Q: The target is competence protein ComEA from Deinococcus: MKSVPVRLLLAAALFAAPALTPALAQSSPAKPAAMSTMKVKKVNINTATLAQLQTIPGVGPKIAAEIVDYRPYNNLAKFRKEIGKYVKSAQLEKMVPYITLK

The starting minibinder is: SVRAMVRAVDELPDDASIDELLRMARRVRIMKERAAGNPRDVRTLERLRRRLFRRAIRKPAAA

A: All the structures and binding effects discussed here are predictions, and none has been measured.

Q: The first design makes the replacement I57L in the binder's third helix, where isoleucine rests against target P61. In the model, does it tighten or loosen the complex?

A: Neither; the modelled binding is about the same. Leucine keeps the contact with P61 and also reaches target L50, but the two similar hydrophobic side chains seem to serve equally well. The starting sequence remains the working design.

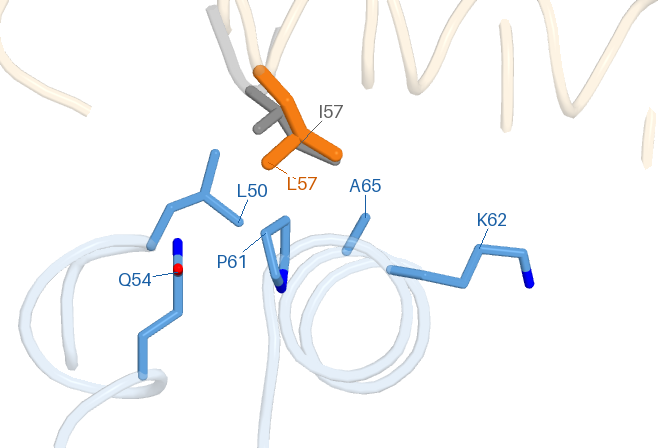
I57L is shown near target L50, P61 and A65, with the old side chain gray, the new one orange and target residues blue. Each close-up shows one of several predicted models, with close polar atoms joined by dashes; a bond that most other predictions lack is treated as absent in the text.

Q: Binder L22, in the second helix, lies against target L50 and V68. Does predicted binding go down with L22N?

A: Yes, it goes down sharply, and the model cannot place the binder with confidence. Asparagine is polar and probably a poor partner for these hydrophobic target residues. The replacement is dropped.

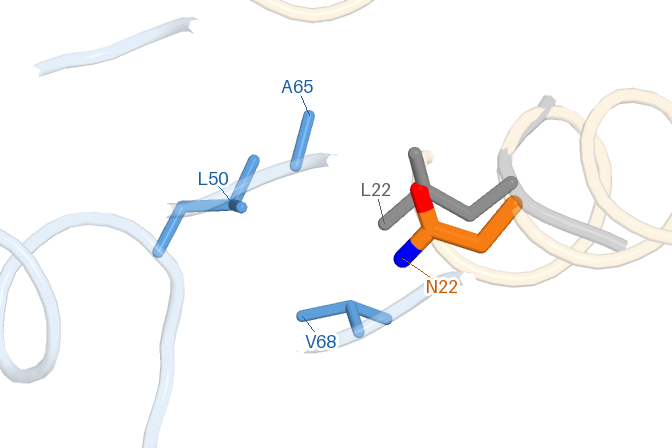
L22N is laid onto the earlier design's pose beside target L50, A65 and V68.

Q: L22M puts methionine in place of that same leucine. Is binding preserved in the prediction?

A: Preserved and greatly improved, according to the model. Methionine keeps target V68, gives up L50 and meets A65 and D69. Its flexible, unbranched chain likely fits more closely along this target helix while remaining hydrophobic. L22M enters the working design.

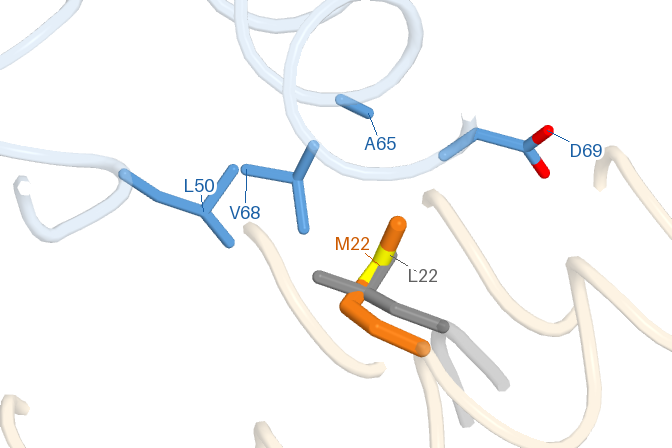
L22M is shown with target L50, A65, V68 and D69.

Q: Binder F53, in the third helix, lies across target A65, E66 and D69. How does F53R fare against the working design?

A: It fares far worse in the prediction, with no reliable bound arrangement. Arginine might seem suited to the acidic E66 and D69, but its charge apparently cannot make up for an aromatic ring covering A65 and the carbon portions of those side chains. F53 stays.

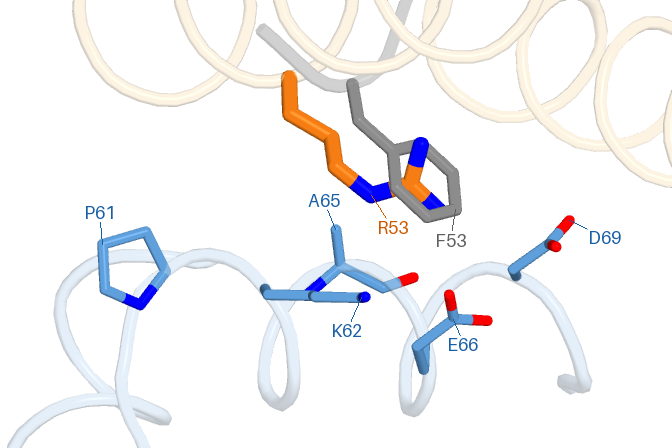
F53R is shown near target A65, E66 and D69.

Q: In the second helix, binder R26 forms a hydrogen bond to the backbone of target D69. What is the expected effect of R26I?

A: It is expected to diminish binding greatly, and the binder's placement becomes uncertain. The likely cause is that isoleucine's shorter, nonpolar side chain cannot donate a hydrogen bond to the target backbone. The replacement is set aside.

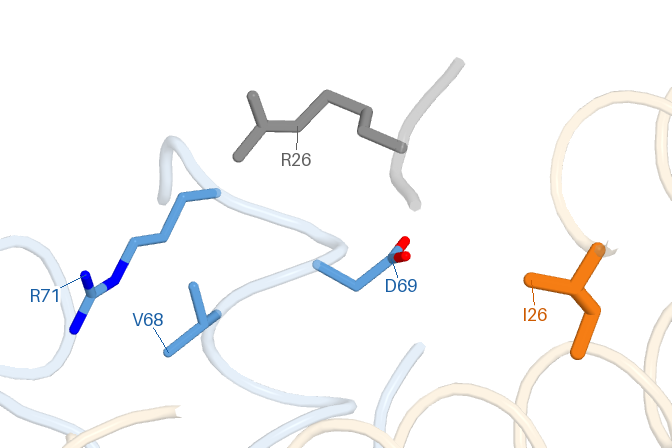
R26I is overlaid on the earlier pose next to target V68, D69 and R71.

Q: Binder R29, also in the second helix, forms a salt bridge with target D69, hydrogen-bonds to its backbone and leans on D69 and Y70. Does R29M tighten or loosen the modelled complex?

A: It loosens it severely, leaving no trustworthy predicted pose. Methionine offers length and packing surface but neither a charge nor a hydrogen-bond donor, which suggests that arginine's polar end matters here. R29 is kept.

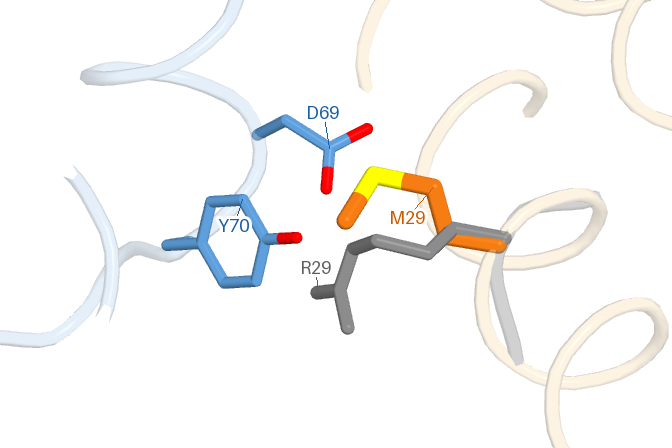
R29M is laid onto the earlier pose beside target D69 and Y70.

Q: From the third helix, binder R49 forms salt bridges with target E66 and D69. Does predicted binding fall after R49K?

A: Yes, it falls a long way. Lysine still pairs with E66 but loses D69. Positive charge alone seems insufficient: arginine's broad guanidinium group can probably span these acids in a way that lysine's compact amino group cannot. R49 stays.

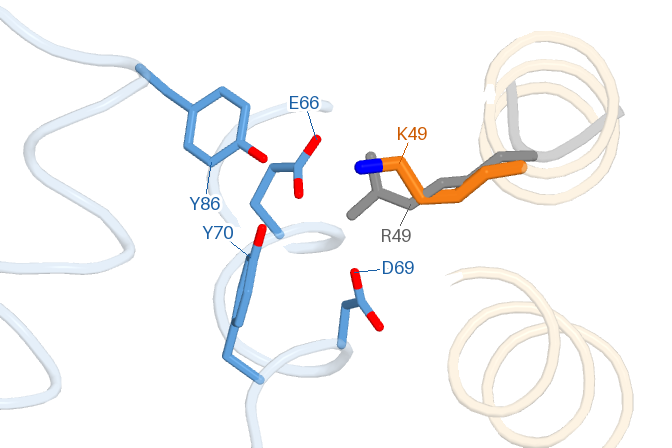
R49K is shown with target E66, D69, Y70 and Y86.

Q: R29Y puts tyrosine where the binder's arginine grips target D69 and touches Y70. Is modelled binding preserved?

A: No, it is much reduced, and the model finds no convincing way to dock the binder. Tyrosine can pack and form hydrogen bonds, but it is bulky and neutral. As with methionine, losing the salt bridge is a plausible cause. The working design is unchanged.

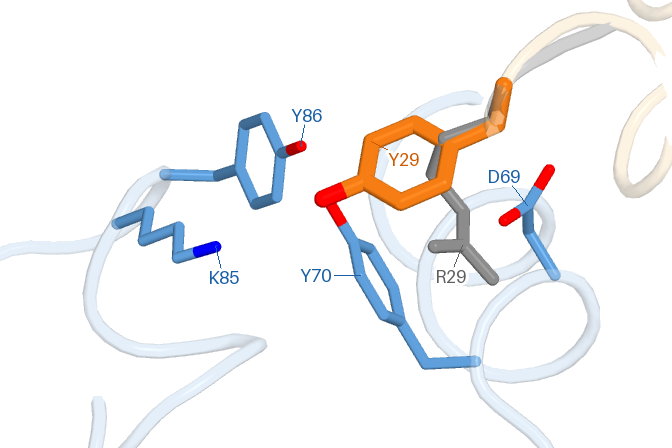
R29Y is overlaid on the earlier pose among target D69, Y70, K85 and Y86.

Q: And how does tyrosine fare in R49Y, replacing the binder's link to target E66 and D69?

A: It is predicted to fare far worse than the working design. The complex is too uncertain to assign new contacts, but an uncharged ring cannot form salt bridges, which probably explains the loss. R49 is retained.

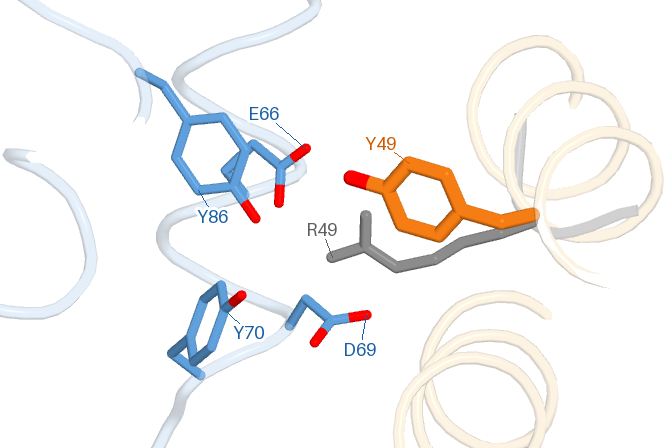
R49Y is laid onto the earlier pose near target E66, D69, Y70 and Y86.

Q: R26K exchanges the binder arginine that bonds to the backbone of target D69 for lysine. What effect is expected?

A: It is expected to enhance binding. Lysine forms its hydrogen bond with the backbone of target R71, in the adjoining loop. Taken with R26I, this suggests that the position needs a positively charged donor, and that lysine's geometry suits it better. R26K joins L22M in the working design.

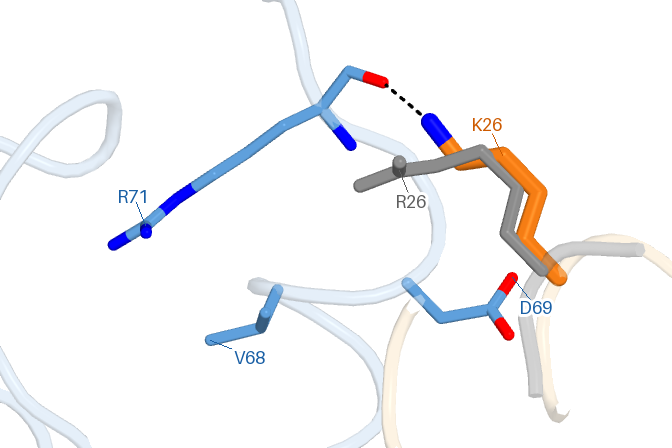
R26K is shown beside target V68, D69 and R71.

Q: Binder M22 sits against target A65, V68 and D69. In the model, does M22I tighten or loosen the complex?

A: It loosens the modelled complex greatly. Isoleucine touches target L50, A65 and V68 but loses D69. Elsewhere, binder I18 now meets target L50 and binder I57 meets target K62, without rescuing the result. Both branched residues tried at position 22 miss D69, so methionine's reach and flexibility may be its advantage. M22 stays.

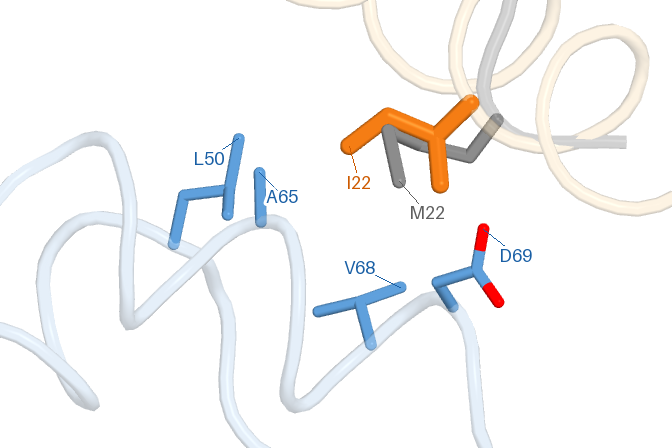
M22I is shown with target L50, A65, V68 and D69.

Q: Binder P60, near the end of the third helix, has no lasting contact with the target. Is predicted binding preserved with P60D?

A: Preserved and improved. In the model, aspartate rests on target L50 and forms a hydrogen bond to the backbone of A51. Those residues begin a target helix, where exposed backbone NH groups tend to welcome a carboxylate, so this probably adds an anchor. P60D is carried into the working design.

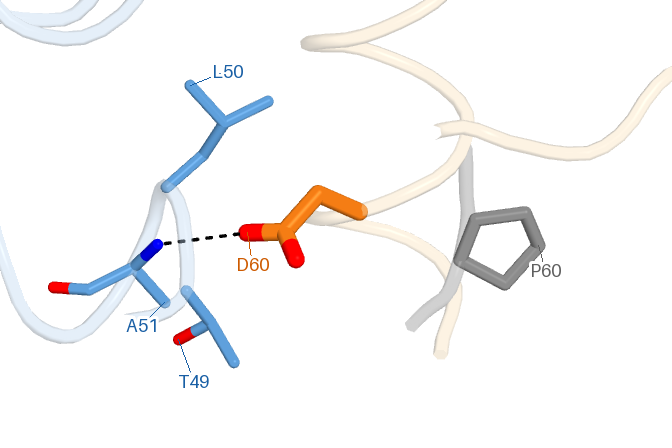
P60D is shown near target T49, L50 and A51, with the old binder laid onto the new pose.

Q: Binder A25, in the second helix, only grazes target D69. How does A25E compare with the working design?

A: It fares far worse in the prediction, and no dependable pose emerges. Glutamate would bring bulk and negative charge next to D69, probably repelling it and crowding the binder residues around it. A25 is kept.

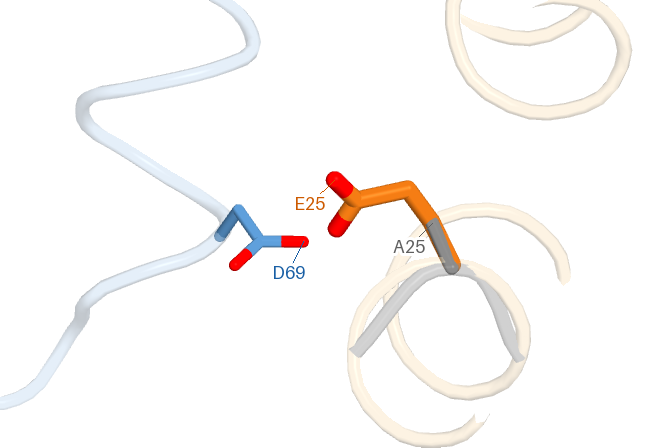
A25E is overlaid on the earlier pose beside target D69.

Q: Binder A16 lies in a loop and makes no consistent contact with the target. What is the expected effect of A16V?

A: Essentially no effect on binding is expected. Valine does not engage the target either. Binder K26 gains a hydrogen bond to the backbone of target D69, but with no evident benefit, so A16 stays.

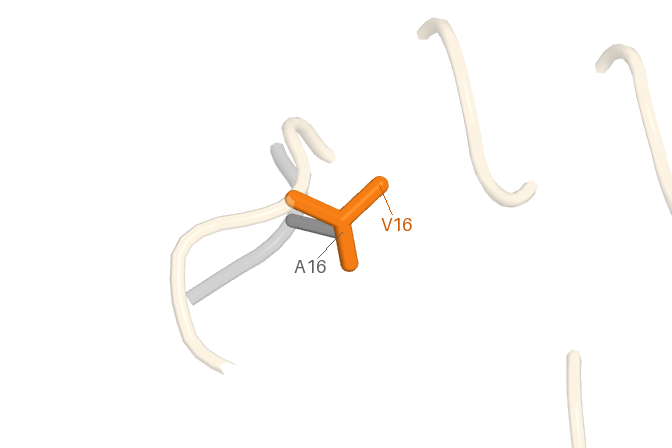
A16V is shown with no target residue close enough to draw.

Q: R49N puts asparagine in place of the binder arginine that pairs with target E66 and D69. Does the modelled complex tighten or loosen?

A: It loosens drastically, and the binder's predicted position is unresolved. Asparagine is polar, but probably too short, as well as lacking the charge, to hold these acids. The working design keeps R49.

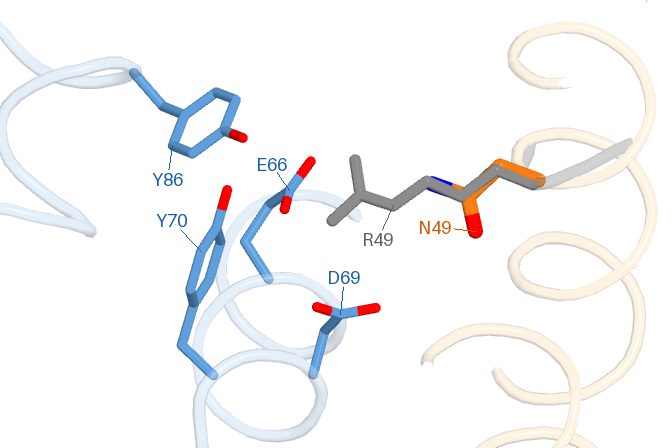
R49N is laid onto the earlier pose near target E66, D69, Y70 and Y86.

Q: Binder N38 is a loop residue with no stable hold on the target. Does predicted binding drop with N38D?

A: No, it stays about level, presumably because aspartate also remains outside the interface. Binder R50 comes close to the similarly charged target K62, without an apparent cost. The replacement is not adopted.

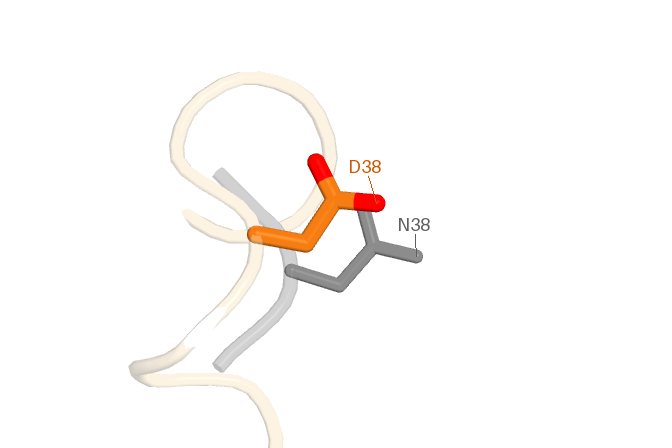
N38D is shown with no target residue near enough to appear.

Q: Binder P39, at the start of the third helix, also lacks a regular partner on the target. Is binding preserved in the P39A model?

A: Yes, predicted binding is essentially preserved. Alanine picks up no lasting contact, so this position seems to matter little to the interface. P39 stays.

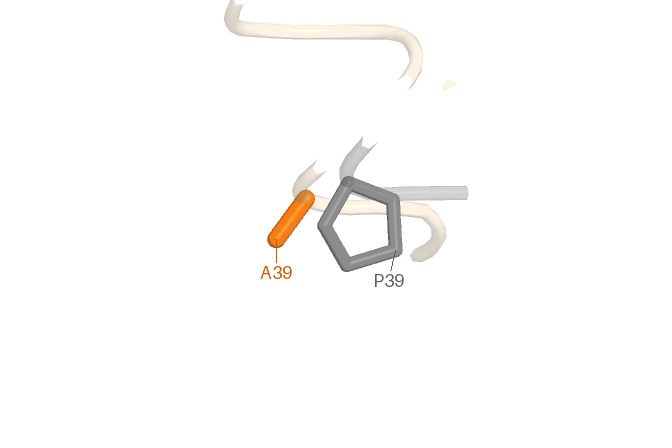
P39A is shown with no target residue within drawing range.

Q: Which design is best overall?

A: The one carrying L22M, R26K and P60D. It is predicted to bind far better than the starting design, and its interface is modelled with confidence. Its sequence is: SVRAMVRAVDELPDDASIDELMRMAKRVRIMKERAAGNPRDVRTLERLRRRLFRRAIRKDAAA

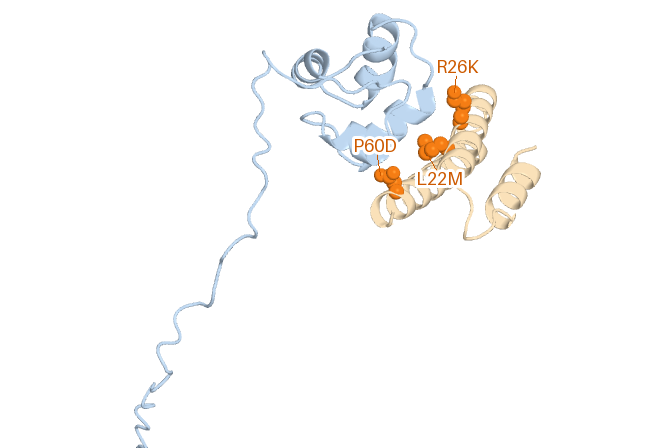
The whole final complex is shown with the target pale blue, the binder pale orange and the side chains that differ from the start as orange spheres.

Q: What does this target want from a binder?

A: The predictions favor a binder built around target D69 and the helix that carries it. They favor arginine at binder position 49, bridging target E66 and D69, where even lysine falls well short. They also favor arginine at 29, pairing with target D69 and lying against Y70. Beside these charges, flexible methionine at 22 and aromatic phenylalanine at 53 cover the target surface around A65, V68 and D69.

At the edges, the predictions favor hydrogen bonds to the target backbone, from binder K26 to target R71 and between binder D60 and target A51. Binder position 57 accepts either isoleucine or leucine against target P61, and the replacements tried at 16, 38 and 39 make little difference.

On the binder, the predictions argue against neutral replacements at 26, 29 and 49, branched or small polar side chains at 22, and trading the ring at 53 for arginine. They also favor keeping alanine at 25, where a larger, acidic side chain would face target D69.